The target is MliC, the membrane-bound lysozyme inhibitor of c-type lysozyme, from Flavobacteriaceae.

Target sequence: MRIVSFILFVGLLHSCCTTKEKMTNDFTSGTIVHSTDENDCAYTIKVSNTENVLYLDPINLENMYMKDGLKVQFQYKSLKMKNRCNKANPISLTKMTKE

Starting minibinder sequence: QELELPAAAEDPEEALREFANKAAEIMKRIRSKREFRRFMERQIRILRRFARRNAGNPEVAESVKLYEAYFRNEYAQRFPNQ

Structure prediction before any mutation:
Amino acid sequence: MRIVSFILFVGLLHSCCTTKEKMTNDFTSGTIVHSTDENDCAYTIKVSNTENVLYLDPINLENMYMKDGLKVQFQYKSLKMKNRCNKANPISLTKMTKE
Amino acid sequence: QELELPAAAEDPEEALREFANKAAEIMKRIRSKREFRRFMERQIRILRRFARRNAGNPEVAESVKLYEAYFRNEYAQRFPNQ
């Protein structure tokens, strides 16, 4: 006896996201900063719009981005390396573009 | 100073990190462009050998590429007209 309906209660699966949150593709904005101080990193990225000033040390920064004041958007991973300079935490860039 | 990177490390990622940090500290003290390049290229050869000995571990291969880029980036920053 199939009443028809049945139906209303089965099979409705909200697939809860099993999508593990992949690394988000959101870009971070920042400005390339050049320093001539021997005790500093020569090129860092000052991250835009942070409550506290944040500098990152991009260990794989390409030569085309080595220009003081250059505005960039980038994606990165933080690294478990000793800082090369006190102010900047080391990162690896996965993507970068000029703004 | 001779840096070592054992081919069969219990924790390959930690061994790489320690090696890279020590190499980076030595590079800060090298003032000659020629000596810096020689030292850097030697460390890169050691890293590449380690990657070959750990070819079944993709995390090692990726880390070696990052440390090689790190060393070359340091060279380019210190001697920009190369």

Every structure and binding outcome here is a computed prediction, untested by experiment.

If we make the replacement N73Q in the starting binder, do we lose predicted affinity?

Result: Yes, it falls. This lengthens an amide side chain in helix 3, but neither design can be placed reliably on the target, so contacts offer no explanation. The starting design remains the parent, the best so far, on which the next replacement is made.

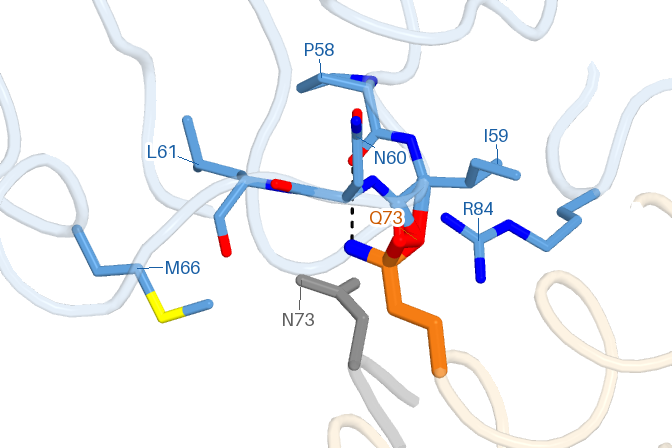
N73Q near target I59, N60 and L61, with the old side chain in gray, the new one in orange and target residues in blue. Each close-up shows one of several predicted models, with close polar atoms joined by dashes; the text follows the consensus of the predictions, so the two can differ.

Is the E25M design predicted to bind better than the parent, worse, or the same?

Result: About the same. Methionine removes a negative charge from helix 1 but makes no lasting contact with the target, and it is not kept.

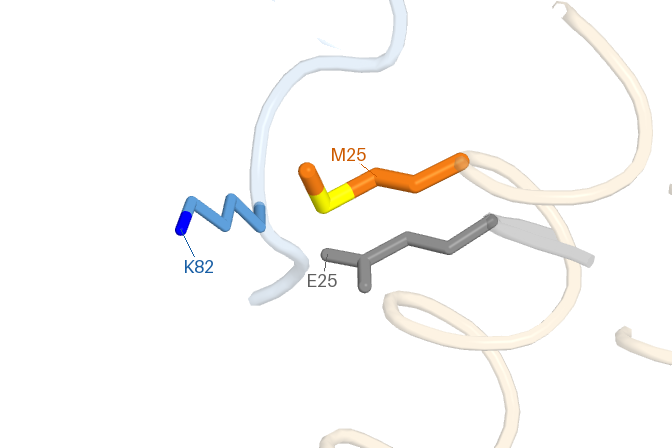
E25M shown with target K82.

If we swap in L66R, does the modelled binder hold the target any differently?

Result: Yes, its predicted hold weakens. A charged side chain replaces a hydrophobic one in helix 3. With the binding position uncertain before and after, the cause is unclear, and L66 stays.

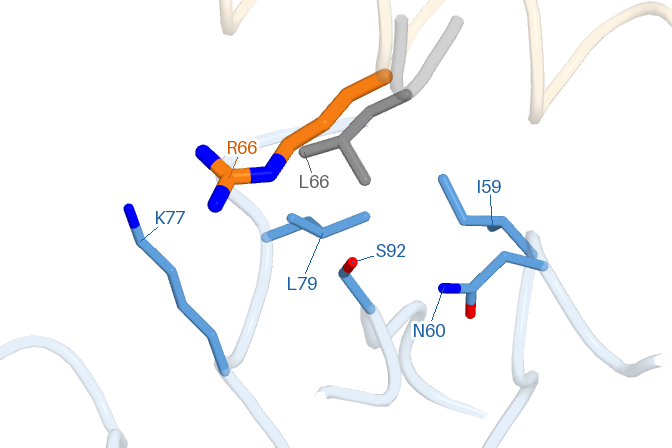
L66R among target I59, N60, K77, L79 and S92.

Does the E62R design show enhanced predicted affinity over the parent?

Result: No, it is comparable. Reversing this charge in helix 3 still leaves the binder without a well-defined place on the target. The parent stands.

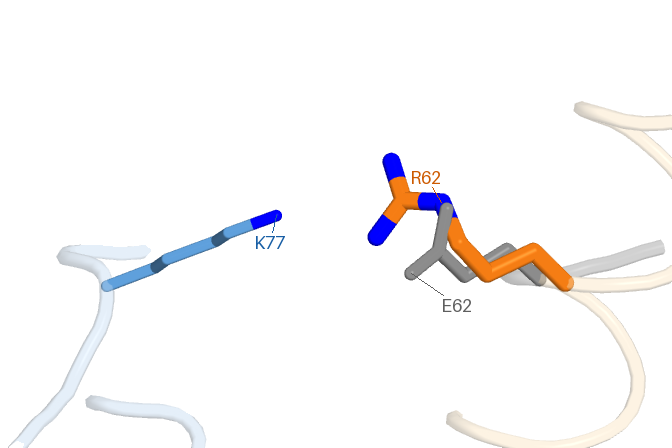
E62R shown with target K77.

Does E62K tend to improve or spoil predicted binding?

Result: It seems to do neither. The new lysine lies near target K77, an unpromising pairing of positive charges, yet the design fares about as well as the parent. E62 is retained.

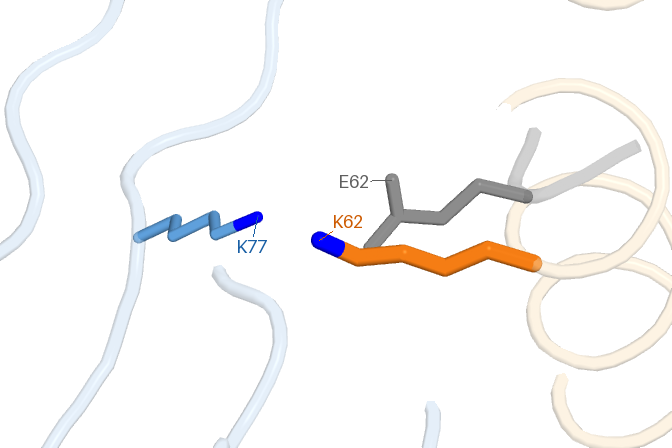
E62K shown with target K77.

Suppose we keep only designs predicted to bind better. Does A24Y qualify?

Result: It does; predicted binding goes up. Where the parent has no dependable binding position, this design rests Y24, in helix 1, against R84 in a target loop. An aromatic ring offers arginine a broad face that alanine lacks, which may help settle the binder. The A24Y design becomes the parent.

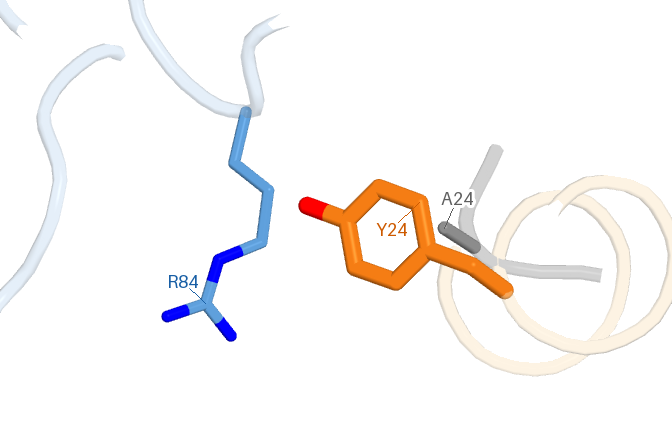
A24Y shown with target R84.

If we make Y70L and N73D together, do we lose predicted affinity?

Result: Yes, a great deal. In the parent's helix 3, Y70 lies against target I59, M81 and R84, while N73 touches target I59 and hydrogen-bonds to the backbone of target L61. The new design has no reliable placement. Leucine gives up the ring, and aspartate cannot donate a hydrogen bond as asparagine can, so either could be responsible. Neither is kept.

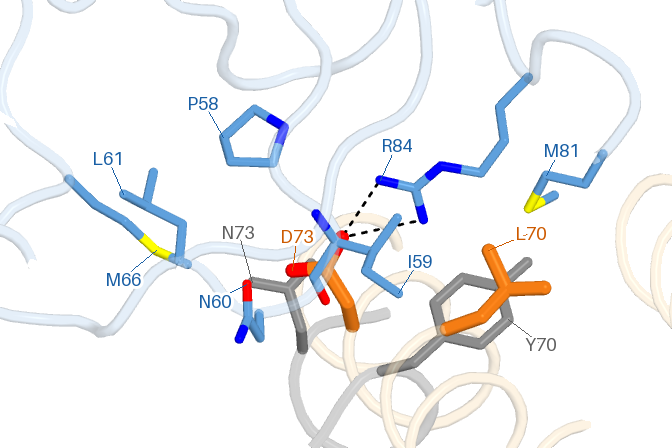
Y70L and N73D with target I59, L61, M81 and R84.

Is the Q77E design predicted to be better than the parent, worse, or the same?

Result: Worse. Binder Q77, in helix 3, touches target A42, and with glutamate the predicted complex becomes uncertain. The two side chains have nearly the same shape, so the added charge is the likely problem. Q77 stays.

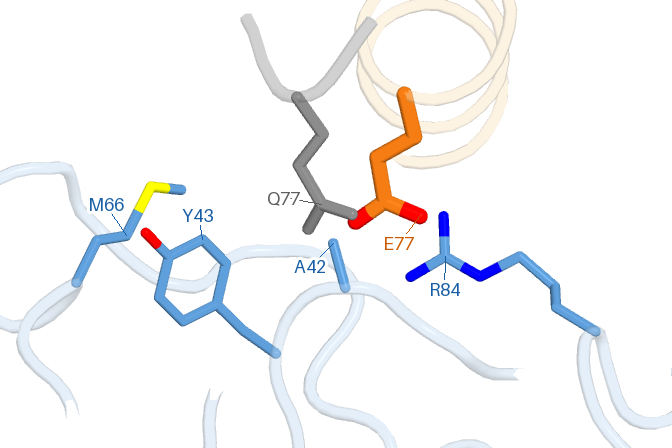
Q77E near target A42, Y43, M66 and R84.

If we swap in Y67M and Q77D, does the predicted hold on the target change?

Result: Yes, it weakens sharply. The parent's helix 3 sets Y67 against target M81 and Q77 against target A42, whereas this design finds no convincing fit. Another acid at 77 echoes the previous loss, but removing the ring at 67 may also contribute. Both replacements are dropped.

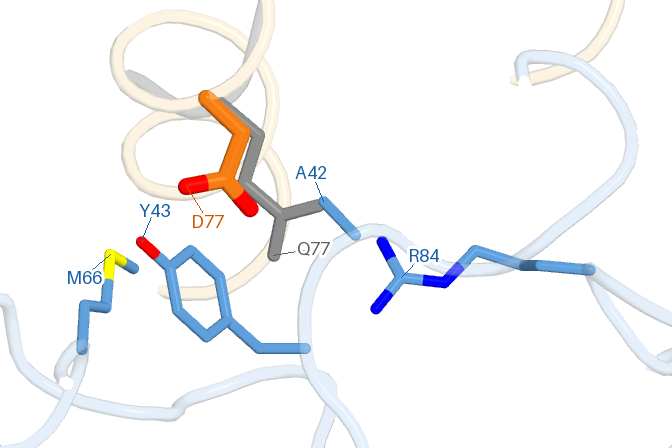
Q77D, overlaid on the parent's pose, near target A42, Y43, M66 and R84.

Does the Y70F design show enhanced predicted affinity?

Result: Yes, greatly enhanced. F70 meets the same target residues as tyrosine: I59, M81 and R84. Only a hydroxyl is removed, which suggests that this largely hydrophobic patch prefers a nonpolar tip. The gain comes even though binder Y67 leaves target M81 and binder Q77 leaves target A42. This design, carrying A24Y and Y70F, is the new parent.

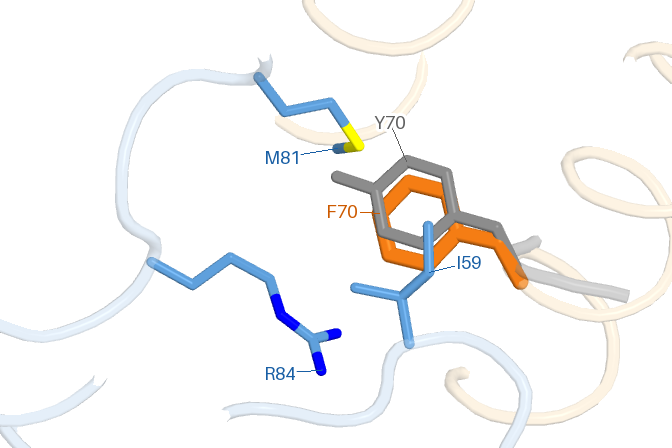
Y70F with target I59, M81 and R84.

On this parent, does Q77E tend to improve or spoil predicted binding?

Result: It spoils it badly. Binder Q77 lies against target Y43 and M66, while E77 touches target A42 and Y43 instead. Binder N73 gains a hydrogen bond to the backbone of target I59, but binder R17 loses touch with target M81. A negative charge beside these uncharged residues may be costly, consistent with the earlier acids at 77. The parent is unchanged.

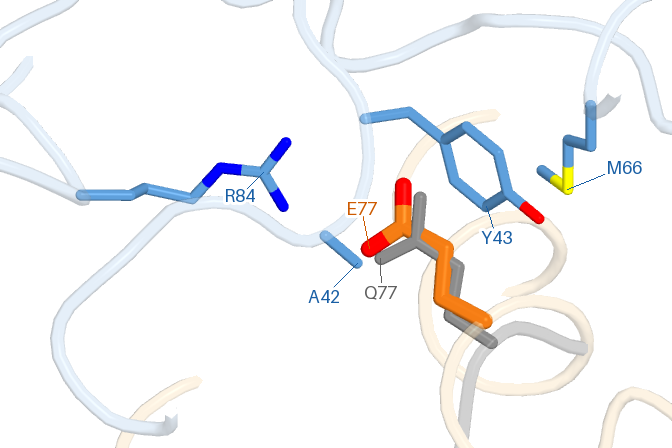
Q77E with target A42, Y43, M66 and R84.

If only a predicted improvement will do, does R17K with Y24E qualify?

Result: It doesn't; predicted binding drops steeply. The parent's helix 1 lays R17 along target K80 and M81, and Y24 against target R84. With both replaced, the binder's position is in doubt. Glutamate could in principle pair with arginine, but nothing here suggests that it makes up for the ring. The two effects cannot be separated, and neither replacement is kept.

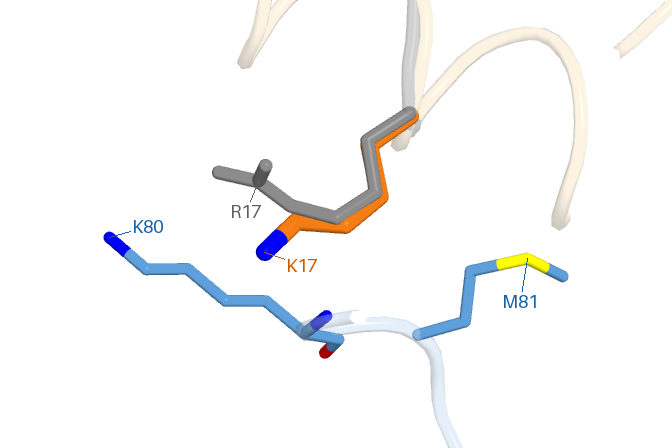
R17K, overlaid on the parent's pose, with target K80 and M81.

If we make R17Y, do we lose predicted affinity?

Result: Yes, heavily. Tyrosine keeps arginine's contacts with target K80 and M81 and even adds a hydrogen bond to the K80 backbone. The contacts do not explain the loss, a reminder that an extra bond need not mean a better design. R17 stays.

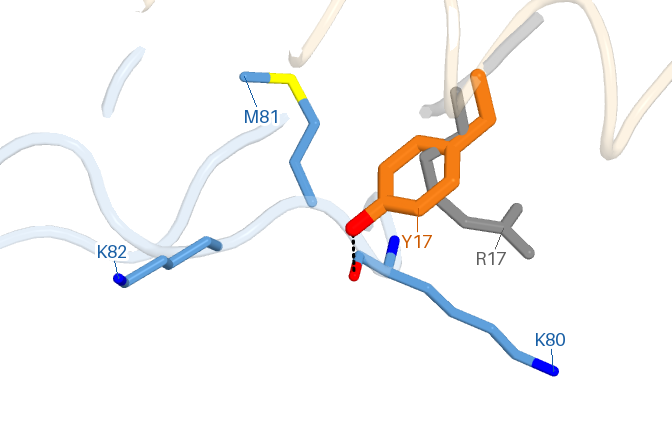
R17Y with target K80, M81 and K82.

Is the design with Y24E and F70E predicted to be better, worse, or the same?

Result: Far worse. Both of these binder rings touch target R84, and F70 also covers target I59 and M81. With glutamates in their place, no clear binding arrangement emerges. Lost nonpolar surface probably outweighs any attraction to the arginine, though each replacement's share is unknown. The parent keeps its rings.

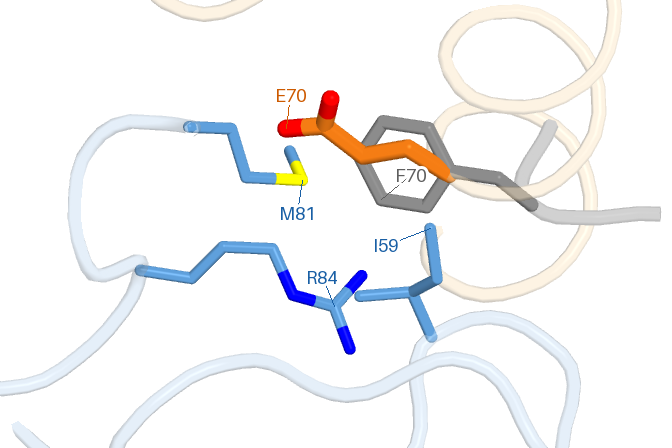
F70E with target I59, M81 and R84.

If we swap in E62Q and F70I, does the modelled binder hold on any differently?

Result: Yes, it is predicted to hold far less well and no longer docks reliably. Glutamine cannot make the parent's salt bridge from E62 to K77, on a target strand. Isoleucine, branched near the backbone, may fit target I59, M81 and R84 less well than F70 does. Either change could account for the loss, and both are discarded.

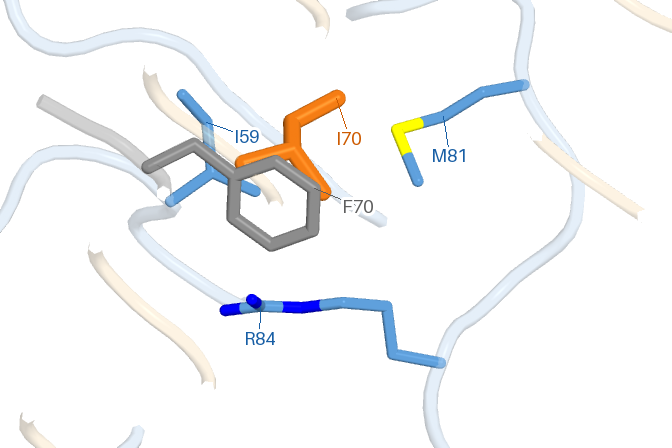
F70I with target I59, M81 and R84.

Does the design with R17K and N73L show enhanced predicted affinity?

Result: No, it is much diminished, and the binder's placement is uncertain. Leucine's side chain cannot reproduce the hydrogen bond from binder N73 to the backbone of target L61. Lysine may also alter the contact that binder R17 makes with target K80 and M81, so the blame cannot be assigned. The parent stands.

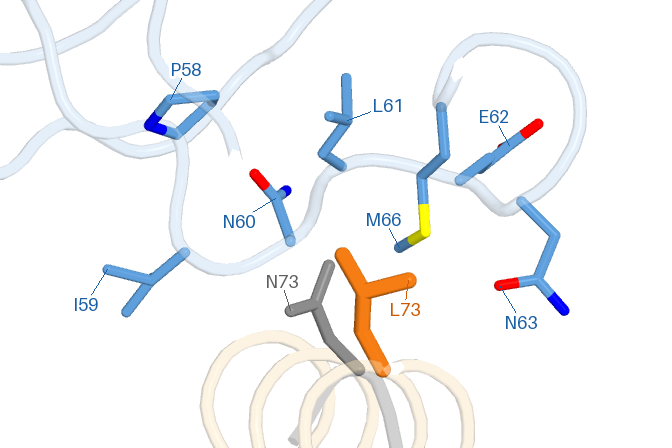
N73L, overlaid on the parent's pose, near target I59, N60 and L61.

Does Y24T tend to improve or spoil predicted binding?

Result: It spoils it severely. Binder Y24 rests on target R84, but the short threonine keeps no consistent contact with the target, and binder R17 also loses target M81. As with alanine, a small side chain seems unable to supply the reach and surface of the ring. Y24 is retained.

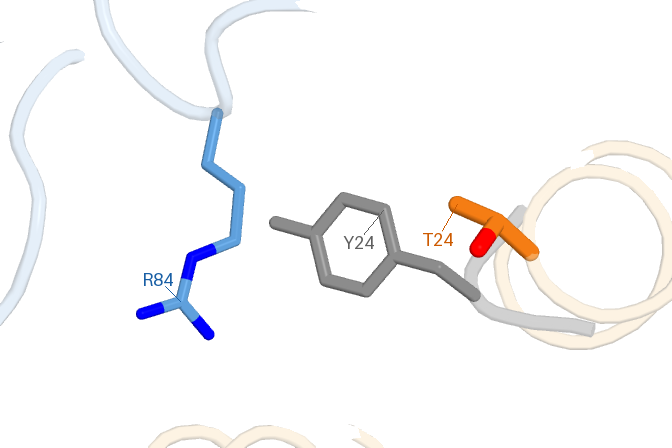
Y24T shown with target R84.

If we accept only predicted gains, does R17I with F70M qualify?

Result: It does; predicted binding rises greatly. I17 preserves the contacts with target K80 and M81, and M70 those with target I59, M81 and R84. Elsewhere in the binder, N21 gains a hydrogen bond to the backbone of target K82, N73 gains one to the backbone of target I59, and Y67 comes against I59.

Isoleucine removes a positive charge beside a lysine-rich target loop, and flexible methionine may mold itself to the hydrophobic patch. Both ideas are plausible, but the gain belongs to the pair. This design becomes the parent.

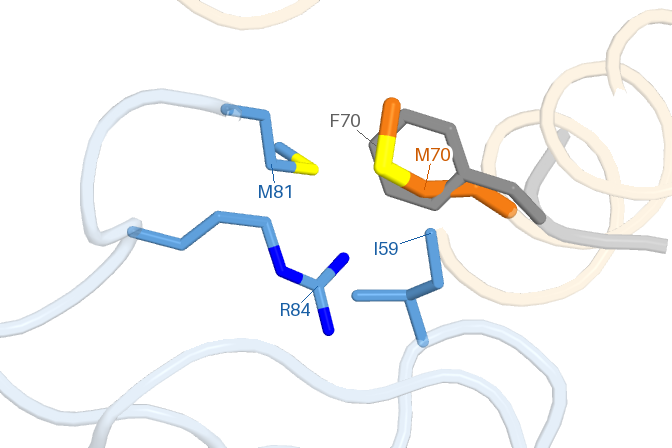
F70M with target I59, M81 and R84.

If we make M70D, do we lose predicted affinity?

Result: Yes, by a wide margin. Binder M70 spans target I59, M81 and R84, while the aspartate design has no trustworthy binding position. A short, charged side chain probably cannot cover the hydrophobic pair, even with arginine nearby. M70 stays.

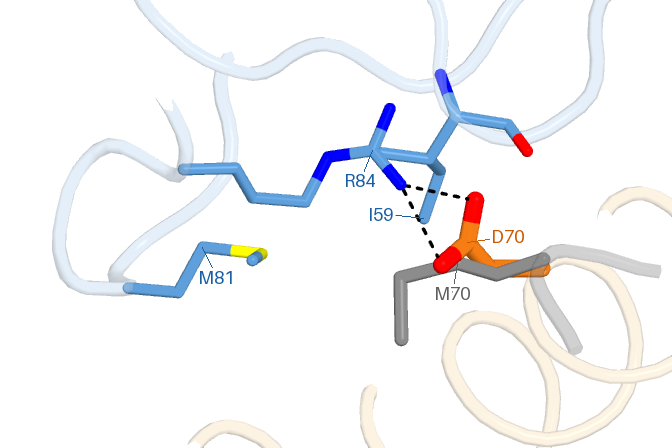
M70D with target I59, M81 and R84.

The best design overall carries R17I, A24Y and Y70M. It is predicted to bind far better than the starting design, with a confidently modelled interface.

Final sequence: QELELPAAAEDPEEALIEFANKAYEIMKRIRSKREFRRFMERQIRILRRFARRNAGNPEVAESVKLYEAMFRNEYAQRFPNQ

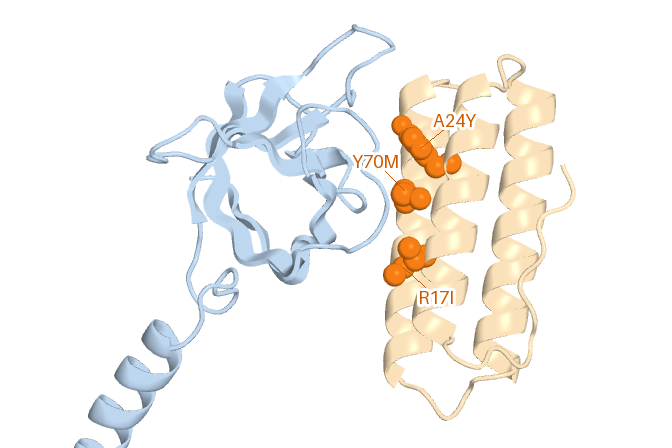
The final complex, with the target in pale blue, the binder in pale orange and side chains that differ from the start as orange spheres.

The predictions favor a binder that covers the target's loops with helices 1 and 3. Position 70 calls for a nonpolar side chain against target I59, M81 and R84: phenylalanine, or methionine in combination with I17. Leucine and isoleucine at 70 fare poorly, though each is tried only alongside another replacement. In helix 1, the favored residues are tyrosine at 24 against target R84 and, together with M70, isoleucine at 17 against target K80 and M81.

Around these, the best model has binder L66 against target I59, N60, L79 and S92, binder Y67 against target I59, and binder A69 against target N60. Its asparagines bond to the target backbone, N21 at K82 and N73 at I59 and L61, while binder E74 forms a salt bridge with target R84. Several of these positions are never varied, so their best side chains remain unknown.

The predictions argue against acids at binder positions 70 and 77, a small side chain at 24, tyrosine at 17 and arginine at 66. Every design that replaces N73 also fares worse. Although the target presents several positive charges, the models favor well-fitted nonpolar surface and backbone hydrogen bonds over simply adding negative charge.